# Exploring a minibinder's interface with NusG

The target is the transcription termination/antitermination protein NusG.

Target sequence: MSKAQWYVAHTYSGYENKVKLNIEKNIENRGLQDQILEVRVPMQSVIELKNGVEKLADKKLFPGYVLVHMVMNDETWYVVRNTRGVTGFVGPGSKAVPLTPGEIENLGFGSVSSDSKQERLLIDFSPGDSVTVIGGAWKGTAGIITEINDAKKTVAINVDMFGRSTKVELGFSEIRRI

Starting binder: SERRRRIAELYAERYRLIDDYFDRAEAAGGDRREIRRLADRLWEAVMQLLMRLREQGVSMFVVLYRFHEHMESR

Co-folded model of the target and the binder:
Amino acid sequence: MSKAQWYVAHTYSGYENKVKLNIEKNIENRGLQDQILEVRVPMQSVIELKNGVEKLADKKLFPGYVLVHMVMNDETWYVVRNTRGVTGFVGPGSKAVPLTPGEIENLGFGSVSSDSKQERLLIDFSPGDSVTVIGGAWKGTAGIITEINDAKKTVAINVDMFGRSTKVELGFSEIRRI
Amino acid sequence: SERRRRIAELYAERYRLIDDYFDRAEAAGGDRREIRRLADRLWEAVMQLLMRLREQGVSMFVVLYRFHEHMESR
């Protein structure tokens, strides 16, 4: 039996949670629990400005996408692809491309590094520092630290891609000073 | 560096593909079959660029997030 991998299903915007529930229902109806193992709508904490006050908010990390941990074959493909609200799998030529183990690890599906490792990283950071994101969904982007939250062991950074700036909260282990 | 230049070129191509899609979809004047055909072509082209960006070390999640954000902005 082929090994289960993580795949990305593209959905209509706003349908992510409905698609998750519908896939889970189809798994049960077809008895595929040992082949389609988990469905996730990943979330990210971001900092928003609301009425002049910065607030933490949970946002969908990937609006328009749902992650599925599954053994890929004709039956599992069909069930996911034909779930209401799914437009297709991510991948060229209608071939689903699995996430690499590194990409999955960076999303935090595994254990977090020890506290002592995070404490060393805290000593190295100051507001205004330029950093590269080395973990999580924003891996490979660059930003500037705006705030450090010592209690949560996180930083707020502005990630600038394609002329757009997004303020995100990341753990110390997810960034590296440039 | 050559890697960063190649990544920038791929990002520019993605922007052109998305903007071209919206221009052509507007010109289609509500022809739903044509707009669907254009969207399918855009999706395939973006999936090819995603694979090339991934080869350069760009996270698939960053590519997917920015594609969605750009599509929603138009």
């Amino acid at each position: 039996m082929s090994k289960a991998q993580w795949y990305v299903a593209h959905t209509y915007s706003g349908y992510e949670n409905k698609v998750k529930l519908n896939i889970e229902k189809n798994i049960e109806n077809r008895g595929l629990q040992d082949q389609i193992l988990e469905v996730r709508v990943p979330m990210q904490s971001v900092i928003e400005l609301k009425n002049g006050v910065e607030k933490l908010a949970d946002k969908k990390l990937f609006p328009g996408y749902v992650l599925v941990h599954m053994v890929m074959n004709d039956e599992t493909w069909y069930v996911v692809r034909n779930t209401r609200g799914v437009t297709g799998f991510v991948g060229p030529g209608s071939k689903a491309v699995p996430l690499t183990p590194g990409e999955i690890e960076n999303l935090g599906f595994g254990s977090v590094s020890s506290d002592s490792k995070q404490e060393r990283l805290l000593i190295d950071f100051s507001p205004g520092d330029s950093v590269t994101v080395i973990g999580g969904a924003w891996k490979g982007t660059a930003g500037i630290i705006t705030e450090i939250n010592d209690a949560k062991k996180t930083v707020a950074i502005n990630v600038d891609m394609f002329g757009r700036s997004t303020k995100v909260e990341l753990g110390f282990s997810e960034i590296r000073r440039i | 560096s050559e890697r960063r230049r190649r990544i920038a070129e791929l990002y520019a191509e993605r922007y052109r593909l998305i903007d071209d899609y919206f221009d052509r979809a507007e010109a289609a004047g509500g022809d739903r079959r044509e707009i669907r055909r254009l969207a399918d072509r855009l999706w395939e082209a973006v999936m090819q660029l995603l694979m090339r960006l991934r080869e350069q070390g760009v996270s698939m999640f960053v590519v997917l997030y920015r594609f969605h954000e750009h599509m929603e902005s138009r």

Every structure and every change in binding described here comes from computation, not experiment.

## Around the binder's second helix

Q: Does changing the binder's Met47 to Ile in helix 2, with Ser59 to Trp in the following loop, leave binding better or worse than in the starting design?

A: Far worse, by prediction. Met47 lies across the target's Val90, Gly91 and Pro92, while the shorter, branched Ile misses Val90. Trp59 adds contacts with the target's Gly102, Glu103, Asn106 and Lys139, but binder Glu44 loses Pro92, Phe61 loses Leu99, and Leu64 loses its backbone hydrogen bond to target Tyr65. Either replacement could be responsible.

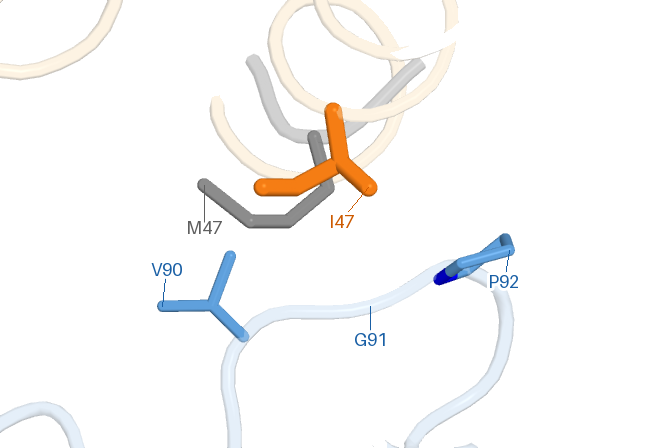
Met47 to Ile beside target Val90, Gly91 and Pro92, with the old side chain gray, the new one orange and target residues blue. Only one of the repeated predictions is pictured each time, with dashes for its possible hydrogen bonds; the discussion ignores those that don't recur across predictions.

Q: How does a candidate with Met47 to Leu, plus Phe67 to Leu in helix 3, stack up against the running best, still the starting design?

A: Far behind in predicted binding. No reliable bound arrangement emerges. Flexible Met47 may follow the target's Val90–Pro92 loop better than a branched side chain can, but the change at Phe67, which grazes target Tyr65, could matter too.

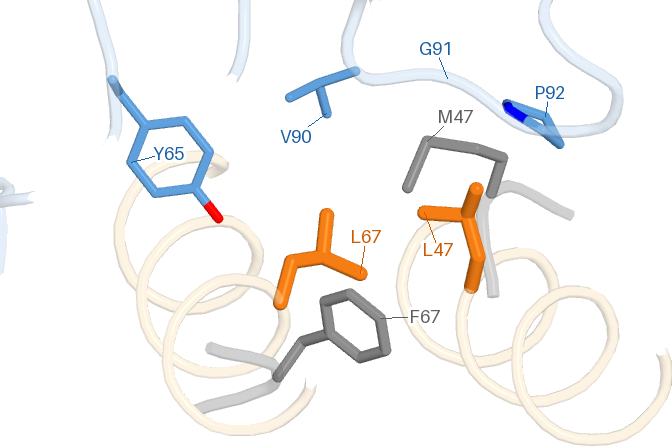
Met47 to Leu and Phe67 to Leu, with target Tyr65, Val90, Gly91 and Pro92.

Q: Does Leu50 to Phe, in helix 2, reduce the binder's affinity?

A: Yes, predicted affinity decreases. Leu50 only brushes the target's Val90, whereas Phe rests against it. The added contact does not explain the decline, though a rigid ring may fit awkwardly here.

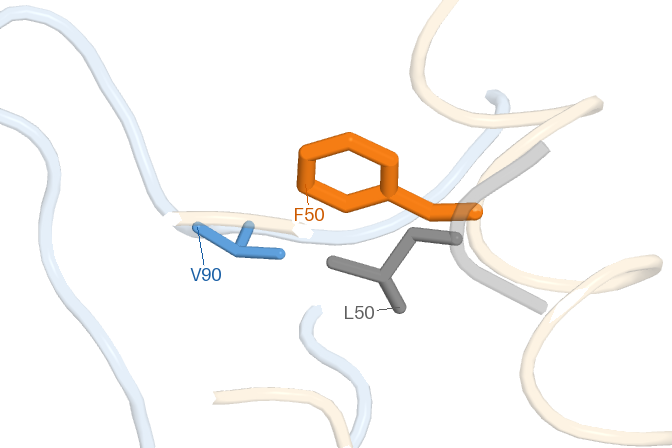
Leu50 to Phe beside target Val90.

Q: Can you tell whether Glu44 to Phe in helix 2, with Phe61 to Leu in helix 3, leaves binding better or worse?

A: Far worse, the prediction says. Glu44 touches the target's Pro92 and hydrogen-bonds to the Gly93 backbone. Phe cannot form that bond and finds no lasting partner. Leu61 keeps the target's Phe62, Leu99, Glu103 and Leu107 but loses Leu67. The binder shifts, Met47 leaves Pro92, and Leu64 loses its backbone bond. Losing Glu44 is a plausible cause, but it is not tested alone.

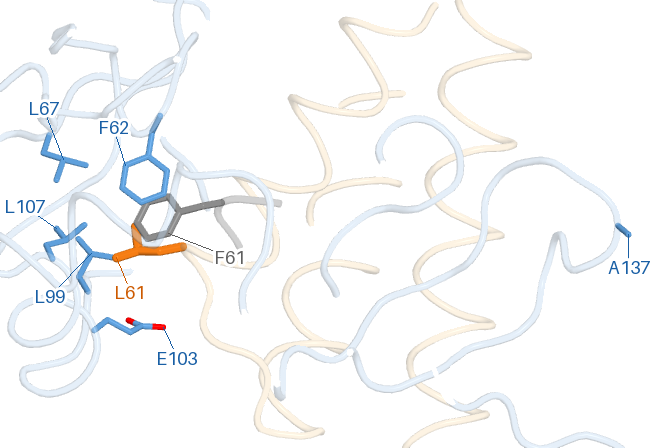
Phe61 to Leu among target Phe62, Leu67, Leu99, Glu103, Leu107 and Ala137.

Q: How does Gln48 to Ile, in helix 2, compare with the running best?

A: Roughly level in computed binding. Both side chains merely skim the target's Pro92, so a more hydrophobic residue probably has little surface to bury. Gln48 stays.

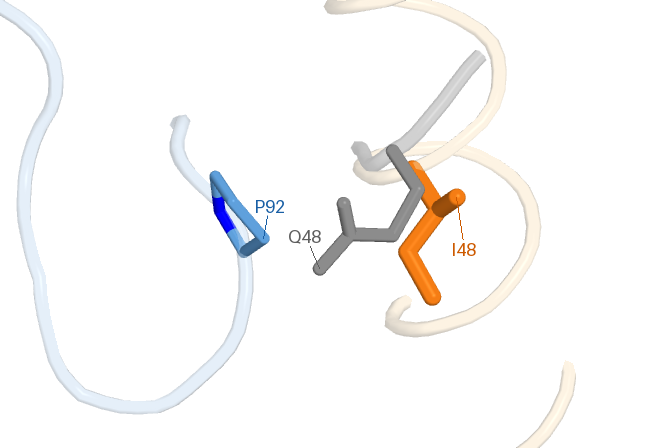
Gln48 to Ile near target Pro92.

## Where the first and third helices face NusG

Q: Does Tyr11 to Phe, in helix 1, lower affinity?

A: Yes, affinity is expected to fall. Tyr11 leans on the target's Phe162, but without the hydroxyl the ring has no consistent contact. Binder Val62 picks up Phe162, while Leu64 loses its backbone bond. The hydroxyl may help position the ring, although no hydrogen bond from it to the target appears.

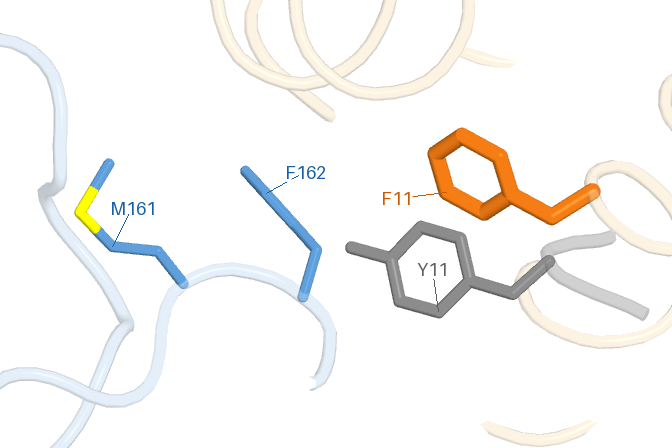
Tyr11 to Phe near target Met161 and Phe162.

Q: Is binding better or worse with Phe67 to Thr, in helix 3?

A: Neither; predicted binding looks about equal. Small, polar Thr gives up the ring's faint contact with target Tyr65. Leu64's backbone bond disappears here too, so its loss alone probably does not explain the earlier declines. The starting design remains the running best.

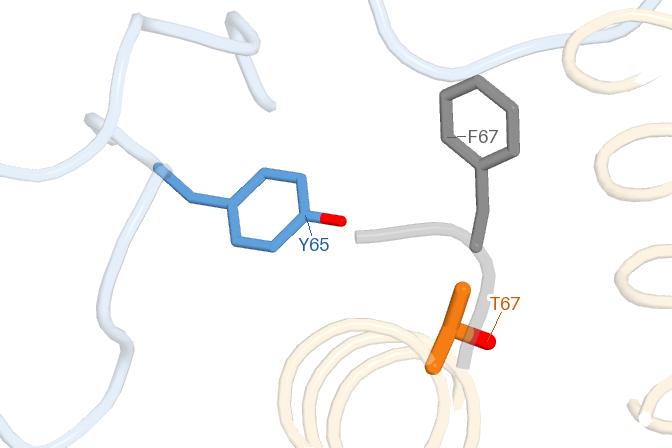
Phe67 to Thr near target Tyr65.

Q: How does the binder's own Tyr65 to Arg, in helix 3, stack up against the running best?

A: Ahead of it in the model. Tyr sits against the target's Pro63 and Trp138, whereas Arg lies against Asp124 and the binder shifts. Binder Arg66 now forms a salt bridge with target Asp129, and binder Glu69 with target Arg177. These charge pairs may drive the gain, even though Arg66 also approaches the like-charged Arg177. Arg65 is carried forward.

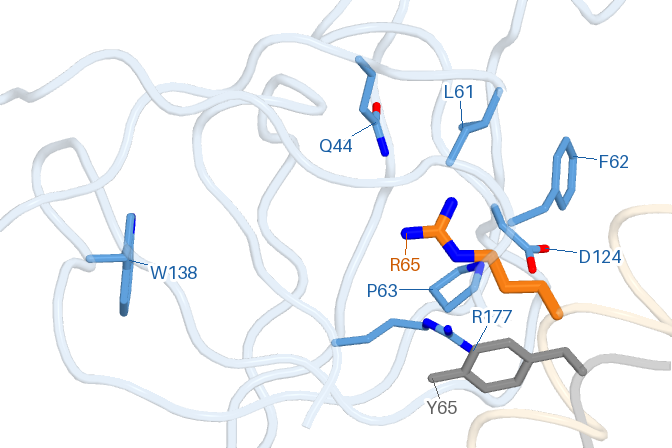
Binder Tyr65 to Arg, with target Leu61, Phe62, Pro63, Asp124, Trp138 and Arg177.

Q: With Arg65 in place, does Phe67 to Leu reduce affinity?

A: Yes, computed affinity drops sharply. Leu grazes target Tyr65 just as Phe does. Binder Met60 gains the target's Val97, and Arg65 leaves Asp124. These modest changes do not account for so large a fall.

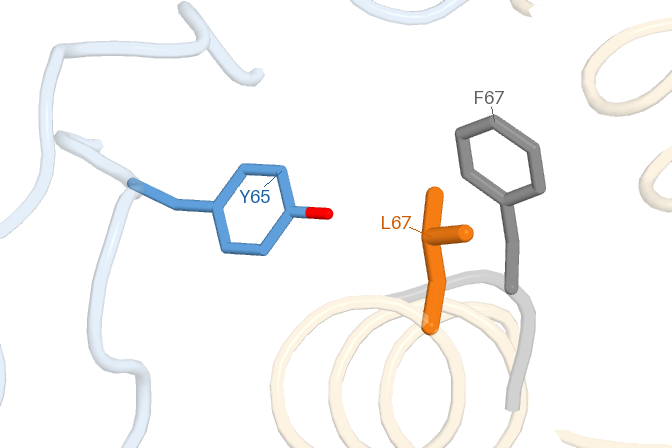
Phe67 to Leu beside target Tyr65.

Q: Does Glu44 to Asn in helix 2, with Val62 to Ile in helix 3, leave binding better or worse?

A: Worse, by prediction. The shorter Asn loses the target's Pro92 and the hydrogen bond to Gly93, which it now only brushes. Ile62 presses on target Asp124, which Val hardly reaches, and Arg65 loses that contact. Binder Arg4 meets target Ile148 and forms a salt bridge with Asp150, while Arg66 forms one with Asp124. These gains may fail to offset losing Glu44, though Ile62 could also be costly.

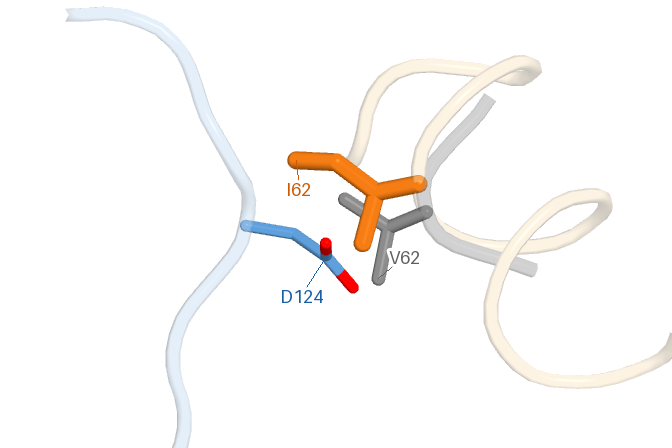
Val62 to Ile beside target Asp124.

## Along the third helix and its neighbors

Q: How does Phe61 to Leu with Arg66 to Ile, both in helix 3, compare with the running best?

A: Roughly level in predicted binding. Leu61 again loses only the target's Leu67. Ile66 trades the Asp129 salt bridge and the nearby positive charge of Arg177 for hydrophobic contact with Trp138 and Met161. The binder shifts, bringing Ile7 and Ala8 onto target Phe162 and Tyr11 onto Met161, while Arg65 loses Asp124 and Glu69 loses Arg177. Gains and losses may cancel, and neither replacement is kept.

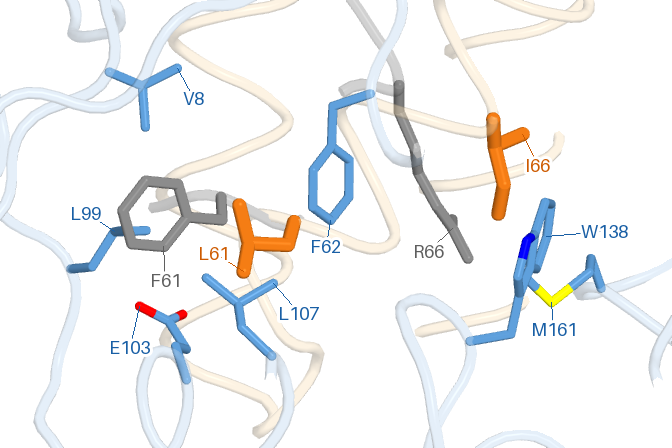
Phe61 to Leu and Arg66 to Ile, with target Phe62, Leu99, Glu103, Leu107, Trp138 and Met161.

Q: Does Leu64 to Tyr, in helix 3, weaken binding?

A: Yes, predicted binding falls steeply, and the model cannot place the binder with confidence. Leu64 nestles against the target's Tyr65 and Val90, and its backbone hydrogen-bonds to Tyr65. A larger ring with a polar tip probably does not fit this hydrophobic spot.

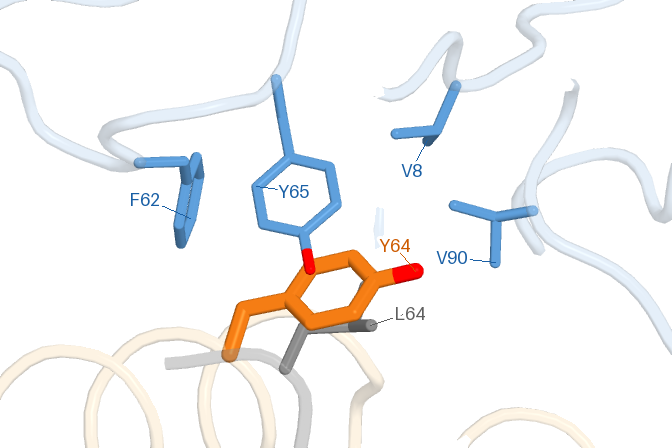
Leu64 to Tyr among target Val8, Phe62, Tyr65 and Val90.

Q: Can you tell whether Phe61 to Val, in helix 3, leaves binding better or worse?

A: Better, according to the prediction. Val keeps the target's Phe62, Glu103 and Leu107 while giving up Leu67 and Leu99. Binder Met60 gains target Val90, and Arg65 leaves Asp124, which suggests that contact is dispensable. A smaller side chain may let the helix settle more comfortably. Val61 joins Arg65 in the running best.

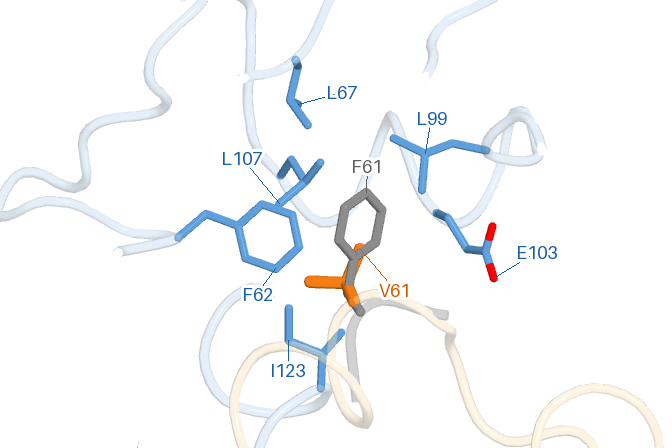
Phe61 to Val among target Phe62, Leu67, Leu99, Glu103, Leu107 and Ile123.

Q: How does Glu44 to Asp, together with Leu64 to Tyr, stack up against the running best?

A: Far behind in computed binding, with no dependable placement on the target. Asp keeps the charge but has less reach toward the target's Gly93. Tyr replaces a Leu that now touches target Phe62 as well as Tyr65 and Val90. Since Tyr64 alone is enough to unsettle the earlier design, this says little about Asp44.

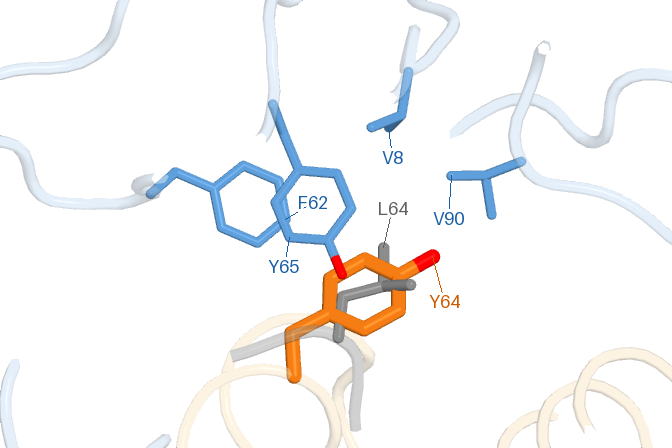
Leu64 to Tyr, laid onto the earlier design's pose, with target Val8, Phe62, Tyr65 and Val90.

Q: Does Arg66 to Gly with Phe67 to Tyr, both in helix 3, reduce affinity?

A: No, predicted affinity increases. Gly66 has no lasting target contact, giving up the Asp129 salt bridge but also ending Arg66's contact with the like-charged Arg177. Tyr67 skims target Tyr65, as Phe does, and the binder shifts. Relief of repulsion may help, but neither replacement can be credited separately. Both are carried forward.

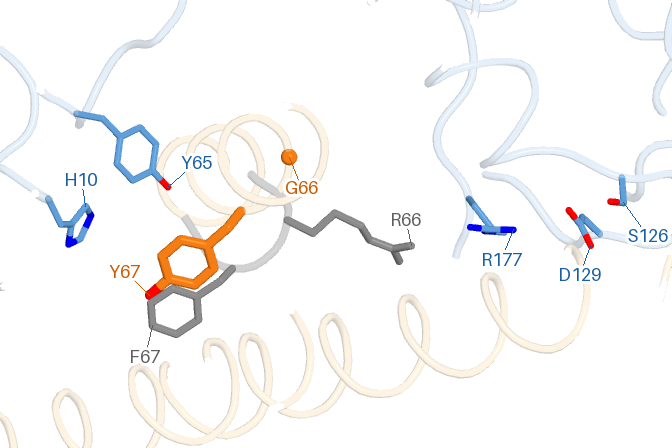
Arg66 to Gly and Phe67 to Tyr, with target His10, Tyr65, Ser126, Asp129 and Arg177.

Q: Is binding better or worse with Val61 to Phe and Tyr67 to Phe, both in helix 3?

A: Far worse, by prediction. Phe61 regains the target's Leu99, but Phe67 loses the light touch on target Tyr65. The binder shifts, and its Ser59 loses a hydrogen bond to target Asn106. This fits a preference for a small residue at 61, though the missing hydroxyl at 67 may contribute.

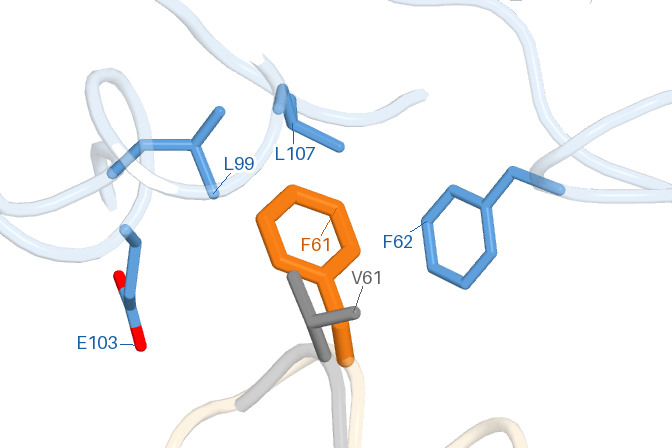
Val61 to Phe, with the old binder laid onto the new pose, beside target Phe62, Leu99, Glu103 and Leu107.

## The interface as a whole

The best design carries Phe61 to Val, Tyr65 to Arg, Arg66 to Gly and Phe67 to Tyr. It is predicted to bind far better than the starting design, and its interface is modelled with confidence.

Final binder: SERRRRIAELYAERYRLIDDYFDRAEAAGGDRREIRRLADRLWEAVMQLLMRLREQGVSMVVVLRGYHEHMESR

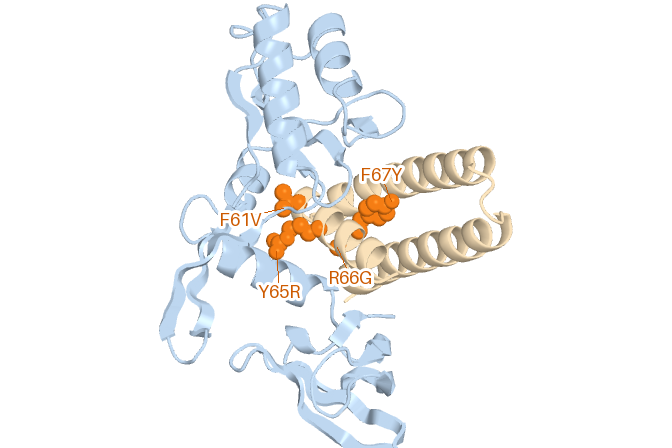
The final complex, with the target pale blue, the binder pale orange and side chains that differ from the start as orange spheres.

The predictions favor a binder that covers the target's Val90–Pro92 loop and nearby hydrophobic residues. In helix 2, Trp43 meets target His10 and Val90, while flexible Met47 and Met51 span Val90–Pro92 and Val97. Glu44 supplies a hydrogen bond to the Gly93 backbone, and Arg54 bonds to the Pro98 backbone and pairs with Glu103. Of these positions, only 44 and 47 are varied, always alongside another replacement, so keeping Glu and Met there is a cautious choice.

In helix 3, the predictions favor modest hydrophobic side chains: Val61 against target Phe62, Glu103 and Leu107, and Leu64 against Phe62, Tyr65 and Val90, with Met60 alongside. They prefer Arg to Tyr at binder position 65, where it ultimately hydrogen-bonds to the target's Leu61 backbone and rests on Phe62. Binder Ser59, His68 and Glu72 add hydrogen bonds to target Asn106, the Pro63 backbone and Ser13, respectively. Gly66 and Tyr67 are supported only as a pair.

The predictions disfavor Tyr at 64, Phe at 50 or 11, Leu at 67 and a return to Phe at 61. Above all, they favor side chains that fit, since extra contacts alone do not reliably improve computed binding.